# A nanobody against the helical face of a Bradyrhizobium LprI-domain protein

The surface covered by this binder is built from helices, with a patch of aromatic and aliphatic side chains set among glutamines, threonines and other polar residues. It belongs to a lysozyme inhibitor LprI N-terminal domain-containing protein from an unclassified Bradyrhizobium, and the sequence shown may be one domain of that protein. The binder is a 125-residue nanobody (VHH). All structures and binding effects described here are computed, not measured.

Target: MRQATSNAGAGSSANHRQVLSLAAGVALLAGVTTAHAQSTGIASCDDFLTKYDACVVSKVPEAQRAMYKTQIDQTRKAWVDMAKNPSTKATMDATCKQTLDATKASLTAYGCSF

Starting binder: QVQLVESGGGSVQAGGSLRLSCAASGNIFYYQAIGWFRQGPGKEREGVASIILLVSTTYYTDSVKGRFTISQDNAKNTIYLQMNSLKPEDTAMYFCAGQWTFRRDLLLARNYDYWGRGTQVTVSS

Computed backbone of the complex, before any changes:
């Protein structure tokens, strides 16, 4: 039986199961390593995206959240790709800082902190 | 490279309306900002309206405020320019342009990296 085995990876014993309750807890920590939002590799960009996402979740009215989440997700994808190209990567710190400044002005009414 | 293609230009009488579209060939969020620019006969190219895509913040030149609206449709990777109450002086070739790297002033043409081919708007008296 495979699934559980891992469940059994333990092996030997049988009931193990699902245990690992996640004892492979480390796996849970990073866990499902694929659950993590992808880093751009540029600190000013990652900090901004994290704060903007938190602002949207906590301060933006629910009716508008899906739109902002889409904009954040698509921007993250683009910035990850741009960080792979040395030419565009070189400008990203300045771009993200200037975008933060524009975002502060735009979202102050919602009470977000940046 | 994500391309930008304009459409929706044409001829209209003064007081009429047109909607221009700027469609991206891929993820439009590769551009930090998109701007609409225009060049009338014998004139320099000037900024009309621009938008910062991540935050949907918009800017307009004074002569179009209250008449033109720039907007984004994320699902279609498209930016629109709704032009109402058109005047003969709005006659121009209209261009959609994009910035890879964010640079202020968002209505200044030299701050834009990619330029569409343009679409003609003609407003008759």
């Amino acid at each position: 039986m495979r699934q559980a085995t891992s469940n059994a990876g333990a092996g030997s014993s049988a009931n193990h199961r699902q245990v690992l309750s996640l004892a492979a807890g480390v796996a849970l920590l990073a866990g499902v390593t694929t659950a993590h939002a992808q880093s751009t590799g540029i600190a000013s960009c990652d900090d901004f995206l994290t704060k903007y996402d938190a602002c949207v979740v906590s301060k933006v009215p629910e009716a508008q959240r899906a739109m902002y989440k889409t904009q954040i997700d698509q921007t993250r994808k683009a910035w990850v790709d741009m960080a792979k190209n040395p030419s565009t990567k070189a400008t990203m710190d300045a771009t993200c800082k200037q975008t933060l400044d524009a975002t502060k002005a735009s979202l102050t009414a919602y009470g977000c902190s940046f | 490279q994500v391309q930008l293609v304009e459409s929706g230009g044409g001829s209209v009488q003064a007081g009429g309306s047109l909607r221009l579209s700027c469609a991206a060939s891929g993820n439009i969020f590769y551009y930090q900002a998109i701007g609409w620019f225009r060049q009338g006969p014998g004139k320099e190219r000037e900024g009309v309206a621009s938008i910062i895509l991540l935050v949907s913040t918009t800017y307009y030149t004074d002569s179009v405020k209250g008449r033109f609206t720039i907007s984004q449709d994320n699902a279609k990777n498209t930016i629109y320019l709704q032009m109402n109450s058109l005047k003969p002086e709005d006659t121009a070739m209209y261009f959609c342009a994009g910035q890879w790297t964010f640079r202020r002033d968002l209505l200044l043409a030299r701050n834009y990296d990619y330029w569409g081919r343009g679409t003609q708007v003609t407003v008759s008296s």

Numbering is sequential along each chain and follows no antibody scheme. In the starting model, binder CDR1 lies along the target helix running from Gln71 to Met82. In CDR2, binder Leu54 sits among target Phe48, Tyr52, Gln71, Ile72 and Thr75, while CDR3 meets target Thr91, Thr95 and Gln98. Each variant is made from the running best, initially the starting binder, and compared with it.

## CDR3 and CDR2 along target residues 91 to 106

For binding to the target, Thr101→Leu with Phe102→Asn in CDR3 is predicted to be very harmful. Binder Thr101 donates or accepts a hydrogen bond at target Thr91; leucine has no hydroxyl and rests against target Thr95 instead. Binder Phe102 covers target Thr95 and Gln98, whereas the smaller, polar asparagine retains only Gln98. Either substitution could be responsible, and neither is kept.

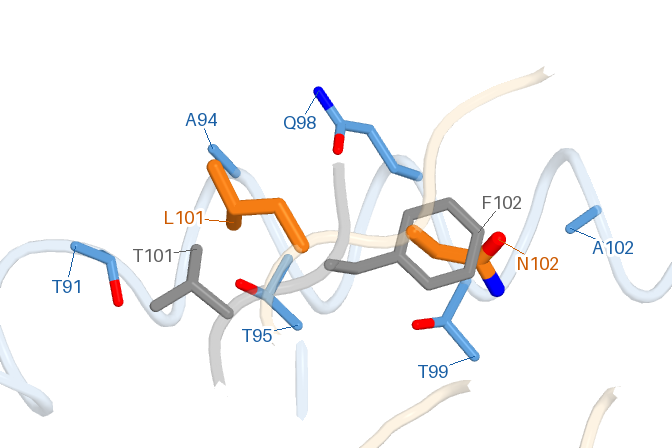
Binder Thr101→Leu and Phe102→Asn are shown with old side chains in gray, new ones in orange, and target residues including Thr91, Thr95 and Gln98 in blue. Each close-up shows one of several predicted models, with close polar atoms joined by dashes; the discussion ignores those that don't recur across predictions.

With Ile52→Val present in CDR2, the binder's hold on the target is expected to loosen. Isoleucine only grazes target Ala102, and valine, a carbon shorter, only grazes target Thr103. Such marginal contacts do not explain the decline. The binder keeps Ile52.

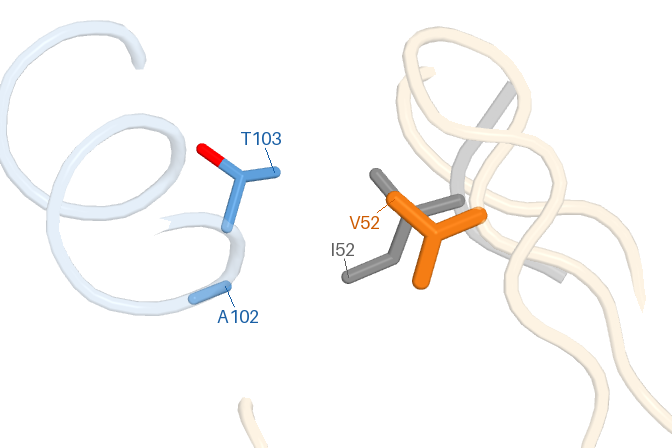
Binder Ile52→Val is shown beside target Ala102 and Thr103.

Applied to this binder, Thr57→Ser in CDR2 is predicted to be beneficial for binding. Both side chains hydrogen-bond to target Ser106, so the threonine methyl group appears dispensable, although the contacts do not show why its removal helps. This variant becomes the running best.

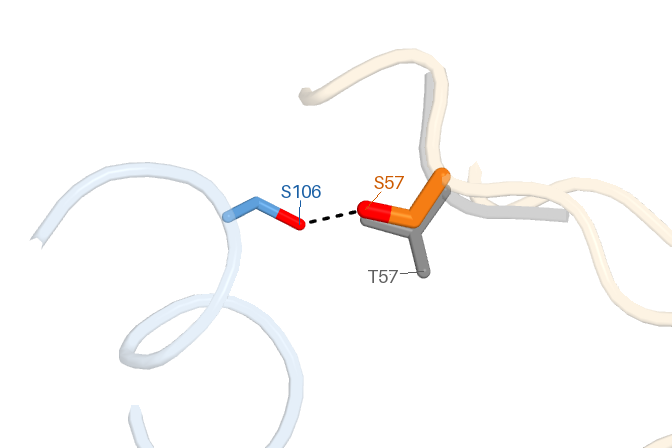
Binder Thr57→Ser is shown with target Ser106.

The modelled interaction between the target and the variant carrying Phe102→Trp and Arg103→Glu suffers greatly. In the running best, binder Phe102 lies across target Thr95, Gln98 and Ala102 and makes a backbone hydrogen bond to Thr95. The bulkier tryptophan loses its contact with Thr95 altogether. Binder Arg103 brushes target Gln98, while glutamate reverses the charge and finds no lasting partner. Ring size and charge cannot be separated here, and both substitutions are dropped.

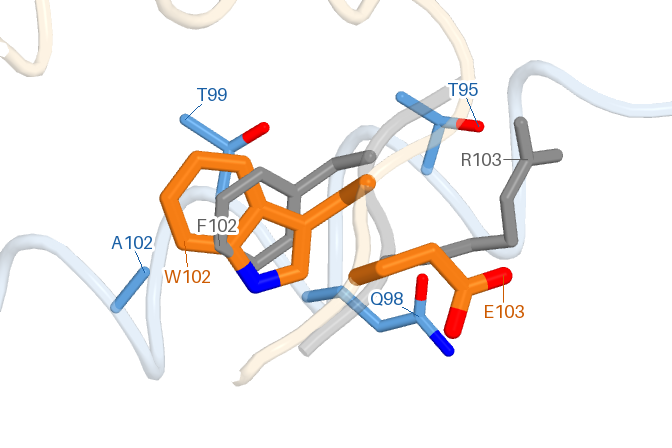
Binder Phe102→Trp and Arg103→Glu are shown against target Thr95, Gln98, Thr99 and Ala102.

## CDR1 along target residues 71 to 78

Combining Phe29→Tyr in CDR1 with Thr101→Leu in CDR3 is computed to be very harmful for binding. Tyrosine occupies the same site as phenylalanine, over target Gln71, Gln74 and Thr75. Leucine again trades the hydrogen bond to target Thr91 for contact with Thr95, and binder Gln32 switches its hydrogen bond from target Trp79 to Thr99. The unchanged ring contacts make leucine the likelier cause. The running best stands.

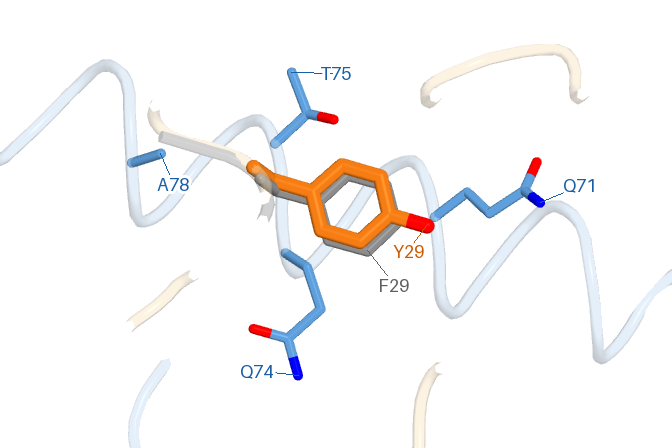
Binder Phe29→Tyr is shown over target Gln71, Gln74, Thr75 and Ala78.

When Phe29→Met and Phe102→Ile are both present, the binder's predicted hold loosens. Methionine still reaches target Gln74 and Thr75 but not Gln71. Isoleucine keeps target Ala102 and gives up Gln98 and Thr95, including the backbone hydrogen bond. Each substitution replaces a flat ring with a side chain that covers less of its helix, so both may contribute. Neither is carried forward.

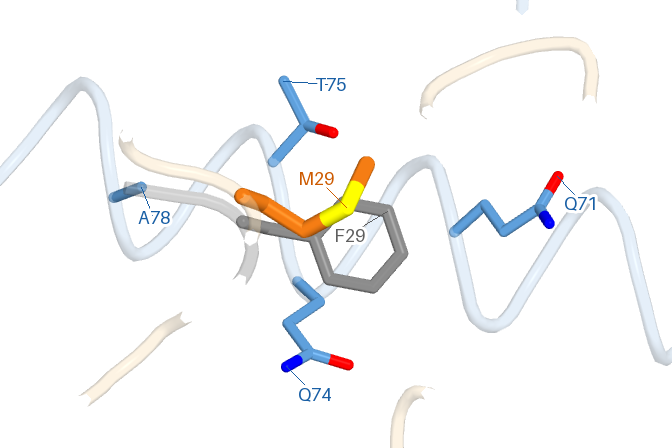
Binder Phe29→Met is shown with target Gln71, Gln74, Thr75 and Ala78.

Applied together, Phe29→Tyr and Ser57→Asp are predicted to benefit binding. Tyrosine preserves the ring contacts with target Gln71, Gln74 and Thr75, and aspartate preserves the hydrogen bond to target Ser106, though binder framework Gln72 loses its bond to target Gln71. A carboxylate is a strong acceptor for a serine hydroxyl, which may account for the gain, but the pair does not isolate that effect. Both substitutions enter the running best.

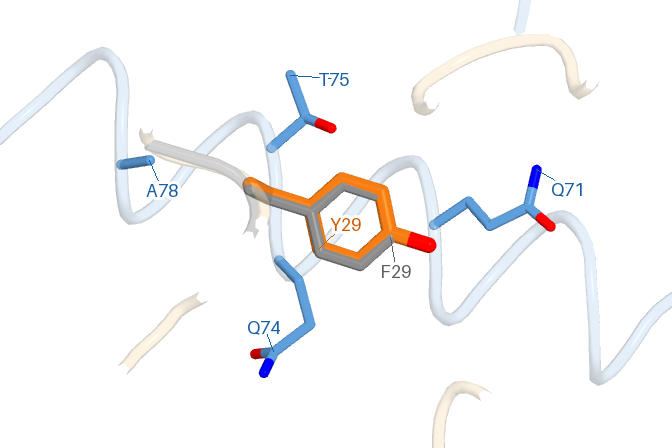
Binder Phe29→Tyr is shown alongside target Gln71, Gln74, Thr75 and Ala78.

The computed interaction between the target and the Tyr29→Leu variant suffers. Like methionine, leucine contacts target Gln74 and Thr75 but misses Gln71. The bond between binder Gln72 and target Gln71 returns without making up the difference. This single substitution suggests that an aromatic face suits the site because it can span the glutamines on neighbouring turns of the helix. The binder retains Tyr29.

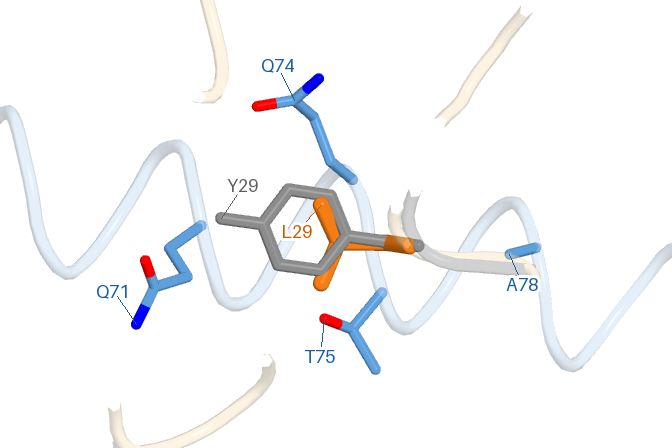
Binder Tyr29→Leu is shown against target Gln71, Gln74, Thr75 and Ala78.

## CDR3 around target Thr91 and Thr95

For binding to the target, Ile52→Leu with Thr101→Ile is predicted to be highly damaging. At binder position 52, leucine meets target Thr103 just as isoleucine does in the running best. At position 101, isoleucine keeps threonine's branching but loses the hydrogen bond and close contact with target Thr91, merely skimming Thr91 and Thr95. The binder shifts on the target, breaking the hydrogen bonds from its Tyr30 and Gln32 to target Asp81 and Trp79, respectively. The pair is discarded.

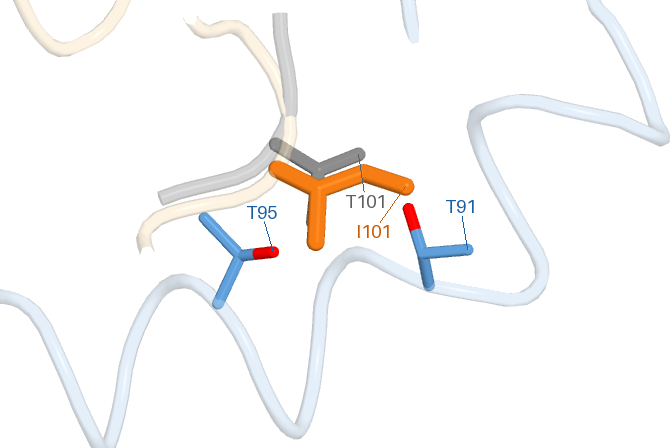
Binder Thr101→Ile is shown near target Thr91 and Thr95.

With Phe102→Leu alone, the binder's hold is expected to loosen sharply. Phenylalanine now spans target Thr95, Gln98, Thr99 and Ala102. Leucine reaches only Thr99 and Ala102, the backbone hydrogen bond to Thr95 disappears, and the binder settles in a different position. Hydrophobicity by itself seems insufficient: the phenyl ring probably has the size and shape to fit this stretch of helix. Phe102 stays.

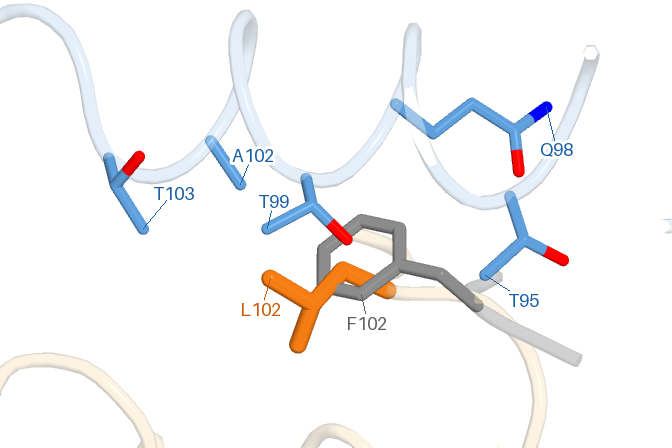
Binder Phe102→Leu is shown with target Thr95, Gln98, Thr99, Ala102 and Thr103.

Applied on its own, Thr101→Leu is predicted to be strongly detrimental to binding. Leucine remains against target Thr91 but cannot hydrogen-bond to it. Farther away, binder Tyr30, Ile52 and Leu54 lose their packing with target Asp81, Thr103 and Leu49, respectively, as though the larger side chain disturbs the seating of the other loops. This substitution could therefore explain much of the loss in the earlier pairs containing it, and it is not kept.

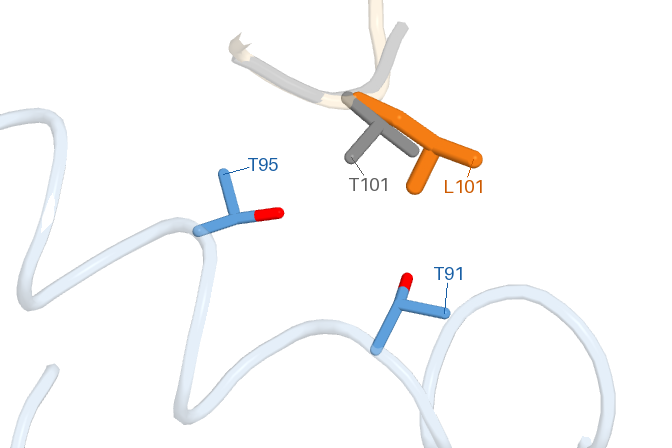
Binder Thr101→Leu is shown beside target Thr91 and Thr95.

The modelled interaction between the target and the Thr101→Ala variant is essentially unaffected. Alanine also forfeits the hydrogen bond and makes only glancing contact with target Thr91 and Thr95. Meanwhile, binder Trp100 gains contact with target Met82 and Thr88, and binder Gln32 packs against target Trp79. Since the hydroxyl can go without net cost, bulk is the more plausible problem with leucine and isoleucine. The running best keeps Thr101.

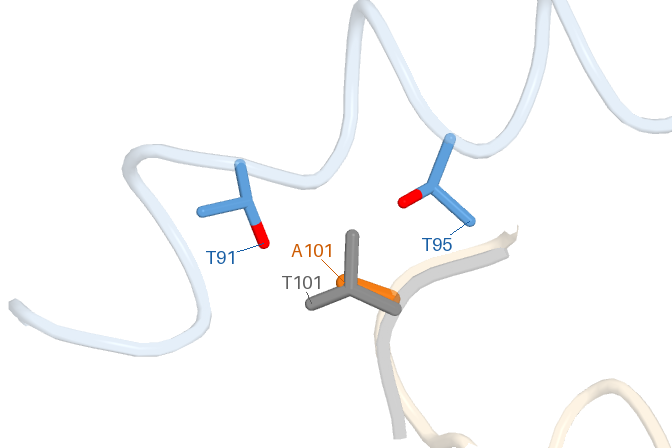
Binder Thr101→Ala is shown with target Thr91 and Thr95.

Pairing Tyr29→Phe with Thr101→Leu is computed to be very harmful for binding. The ring at binder position 29 still covers target Gln71, Gln74 and Thr75. Leucine leaves target Thr91 for Thr95, the binder moves, and its Gln32 exchanges target Trp79 for Thr99 as a hydrogen-bond partner. The outcome resembles that of Thr101→Leu alone and so says little about position 29. Neither substitution is retained.

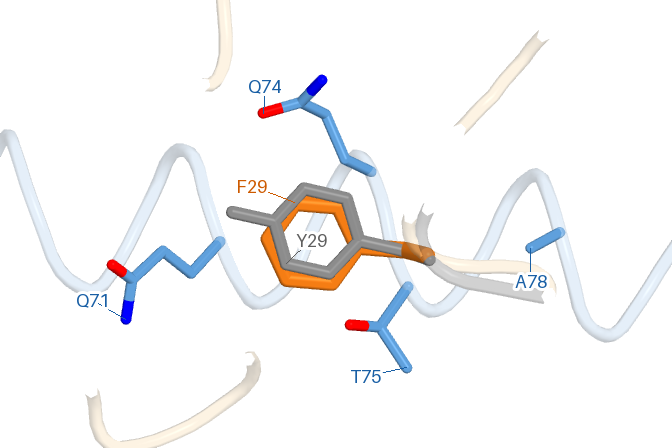
Binder Tyr29→Phe is shown with target Gln71, Gln74, Thr75 and Ala78, the old binder being superimposed on the new pose.

## Neighbouring positions in the three loops

Provided Asn27→Ser and Tyr29→Phe are both present in CDR1, the binder's hold is predicted to tighten. Asparagine hydrogen-bonds to the backbone of target Gln74, a residue that serine scarcely reaches, while phenylalanine keeps the contacts of tyrosine. The gains cluster on target Gln71, which acquires hydrogen bonds with the binder's Leu53 backbone and Gln72, along with packing from binder Asn74. Releasing the CDR1 bond may let the binder settle around Gln71, but neither substitution can be credited alone. This variant becomes the running best.

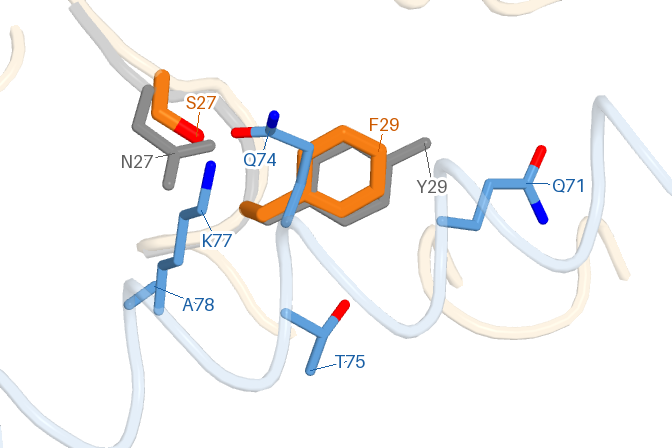
Binder Asn27→Ser and Tyr29→Phe are shown with target Gln71, Gln74, Thr75, Lys77 and Ala78.

Applied to CDR3, Arg103→Ser with Arg104→Gly is predicted to be severely detrimental to binding. Binder Arg103 lightly touches target Gln98 and binder Arg104 leans on target Ala102; neither replacement makes a stable contact. The hydrogen bond from binder Gln32 to target Trp79 is also lost. The pair removes positive charge and introduces a flexible glycine, either of which might unsettle the loop. Both arginines remain.

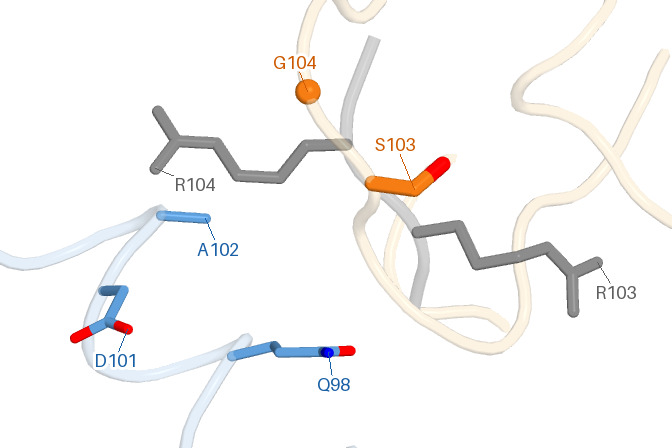
Binder Arg103→Ser and Arg104→Gly are shown near target Gln98, Asp101 and Ala102.

The computed interaction between the target and the Arg104→Asn variant is about the same as before. Asparagine hardly reaches target Ala102, against which arginine rests, so neither that contact nor this charge seems essential. The preceding loss more probably arises from glycine, from the change at binder position 103, or from their combination. The running best is unchanged.

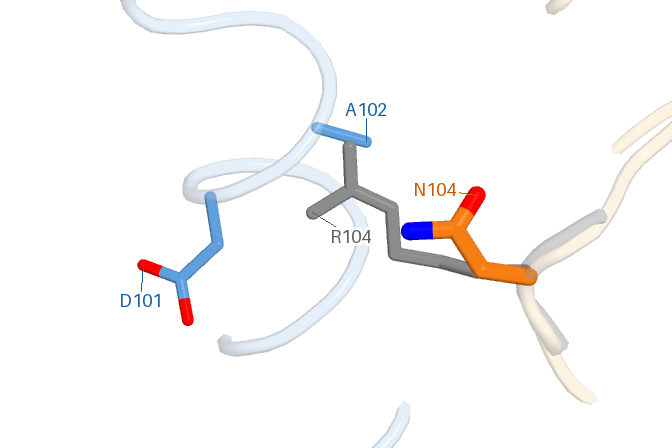
Binder Arg104→Asn is shown beside target Asp101 and Ala102.

For binding to the target, Tyr30→Met in CDR1 with Val55→Leu in CDR2 is predicted to be very harmful. Tyrosine lies against target Ala78, Asp81 and Met82 and hydrogen-bonds to Asp81; methionine, lacking both ring and hydroxyl, keeps only Ala78. Valine fits among target Tyr52, Thr103 and Leu107, whereas leucine loses Leu107 despite being larger. Both sites give up contacts, and their shares of the loss are unresolved. The pair is dropped.

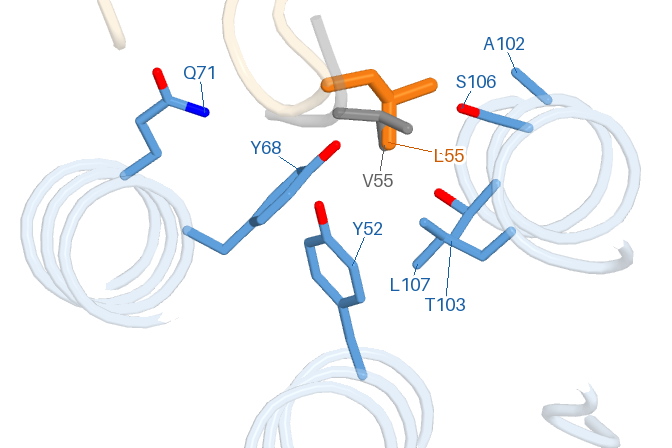
Binder Val55→Leu is shown among target residues including Tyr52, Thr103 and Leu107.

With Tyr59→Phe present in CDR2, the binder's grip is expected to hold steady. Tyrosine makes only a faint contact with target Ala102 and phenylalanine makes no consistent one, suggesting that the hydroxyl adds little at this edge of the interface. The substitution is not adopted.

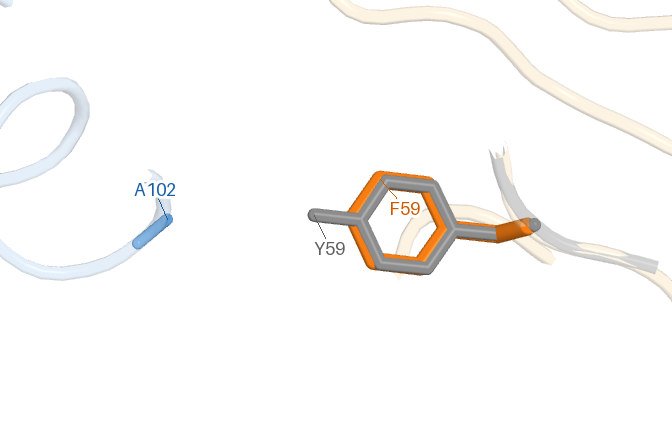
Binder Tyr59→Phe is shown with target Ala102.

Applied to this binder, Ser27→Ala in CDR1 is predicted to be neutral for binding. The slight contact between serine and target Gln74 disappears without evident cost, consistent with a position that needs no polar link to the target. The running best keeps Ser27.

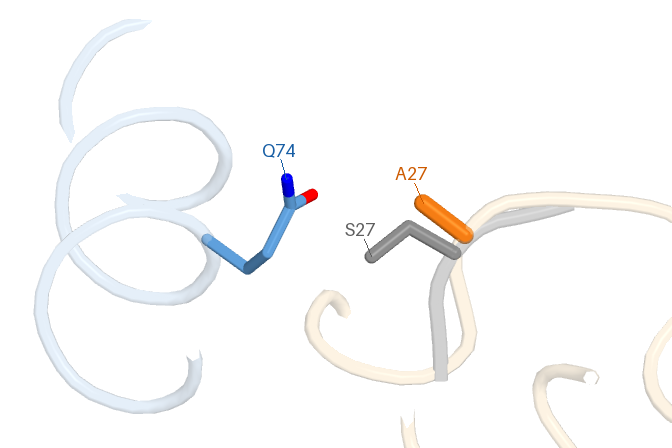
Binder Ser27→Ala is shown near target Gln74.

## The interface as a whole

The overall best design is the variant produced by Asn27→Ser and Tyr29→Phe. It differs from the start only by Asn27→Ser and Thr57→Asp, the latter reached through serine, because position 29 has returned to phenylalanine. Its predicted binding is far better than that of the starting binder, and its interface is modelled with confidence.

Final binder: QVQLVESGGGSVQAGGSLRLSCAASGSIFYYQAIGWFRQGPGKEREGVASIILLVSDTYYTDSVKGRFTISQDNAKNTIYLQMNSLKPEDTAMYFCAGQWTFRRDLLLARNYDYWGRGTQVTVSS

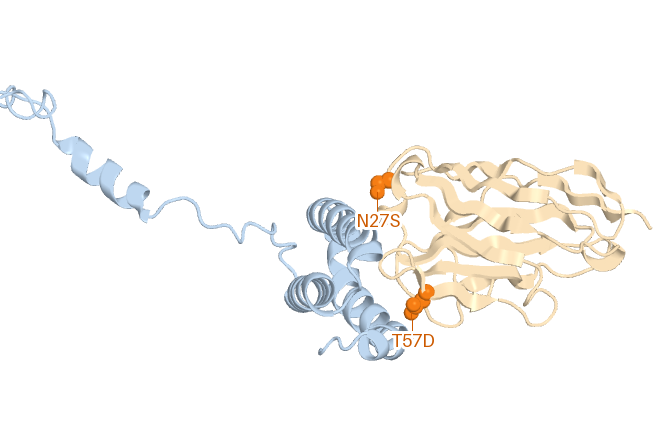
The final complex is shown with the target in pale blue, the binder in pale orange, and the side chains that differ from the start as orange spheres.

The predictions favor a binder that lays aromatic rings along the target's helices. Binder position 102 is best served by phenylalanine, spanning target Thr95 to Ala102, and position 29 by phenylalanine or tyrosine over target Gln71, Gln74 and Thr75. Binder Tyr30 adds a ring and a hydrogen bond at target Asp81, while binder Leu54 and Val55 fill the hydrophobic patch around target Tyr52. Support for these three comes mainly from modelled contacts, since Leu54 is never varied and the others change only together. Isoleucine is preferred to valine at binder position 52.

The favored polar contacts center on target Gln71, held by the binder's CDR2 backbone, Ser56, and framework Gln72 and Asn74. Binder Gln32 bonds to target Trp79, and binder position 57 suits a short hydrogen-bonding partner for target Ser106, such as aspartate or serine. Small side chains are favored at binder position 101, where threonine and alanine perform alike, and suffice at position 27. Tyr59→Phe and Arg104→Asn are each tolerated. The predictions argue against leucine, and probably isoleucine, at binder position 101, against aliphatic replacements for the rings at 29 and 102, and against exchanging Arg103 and Arg104 together for serine and glycine.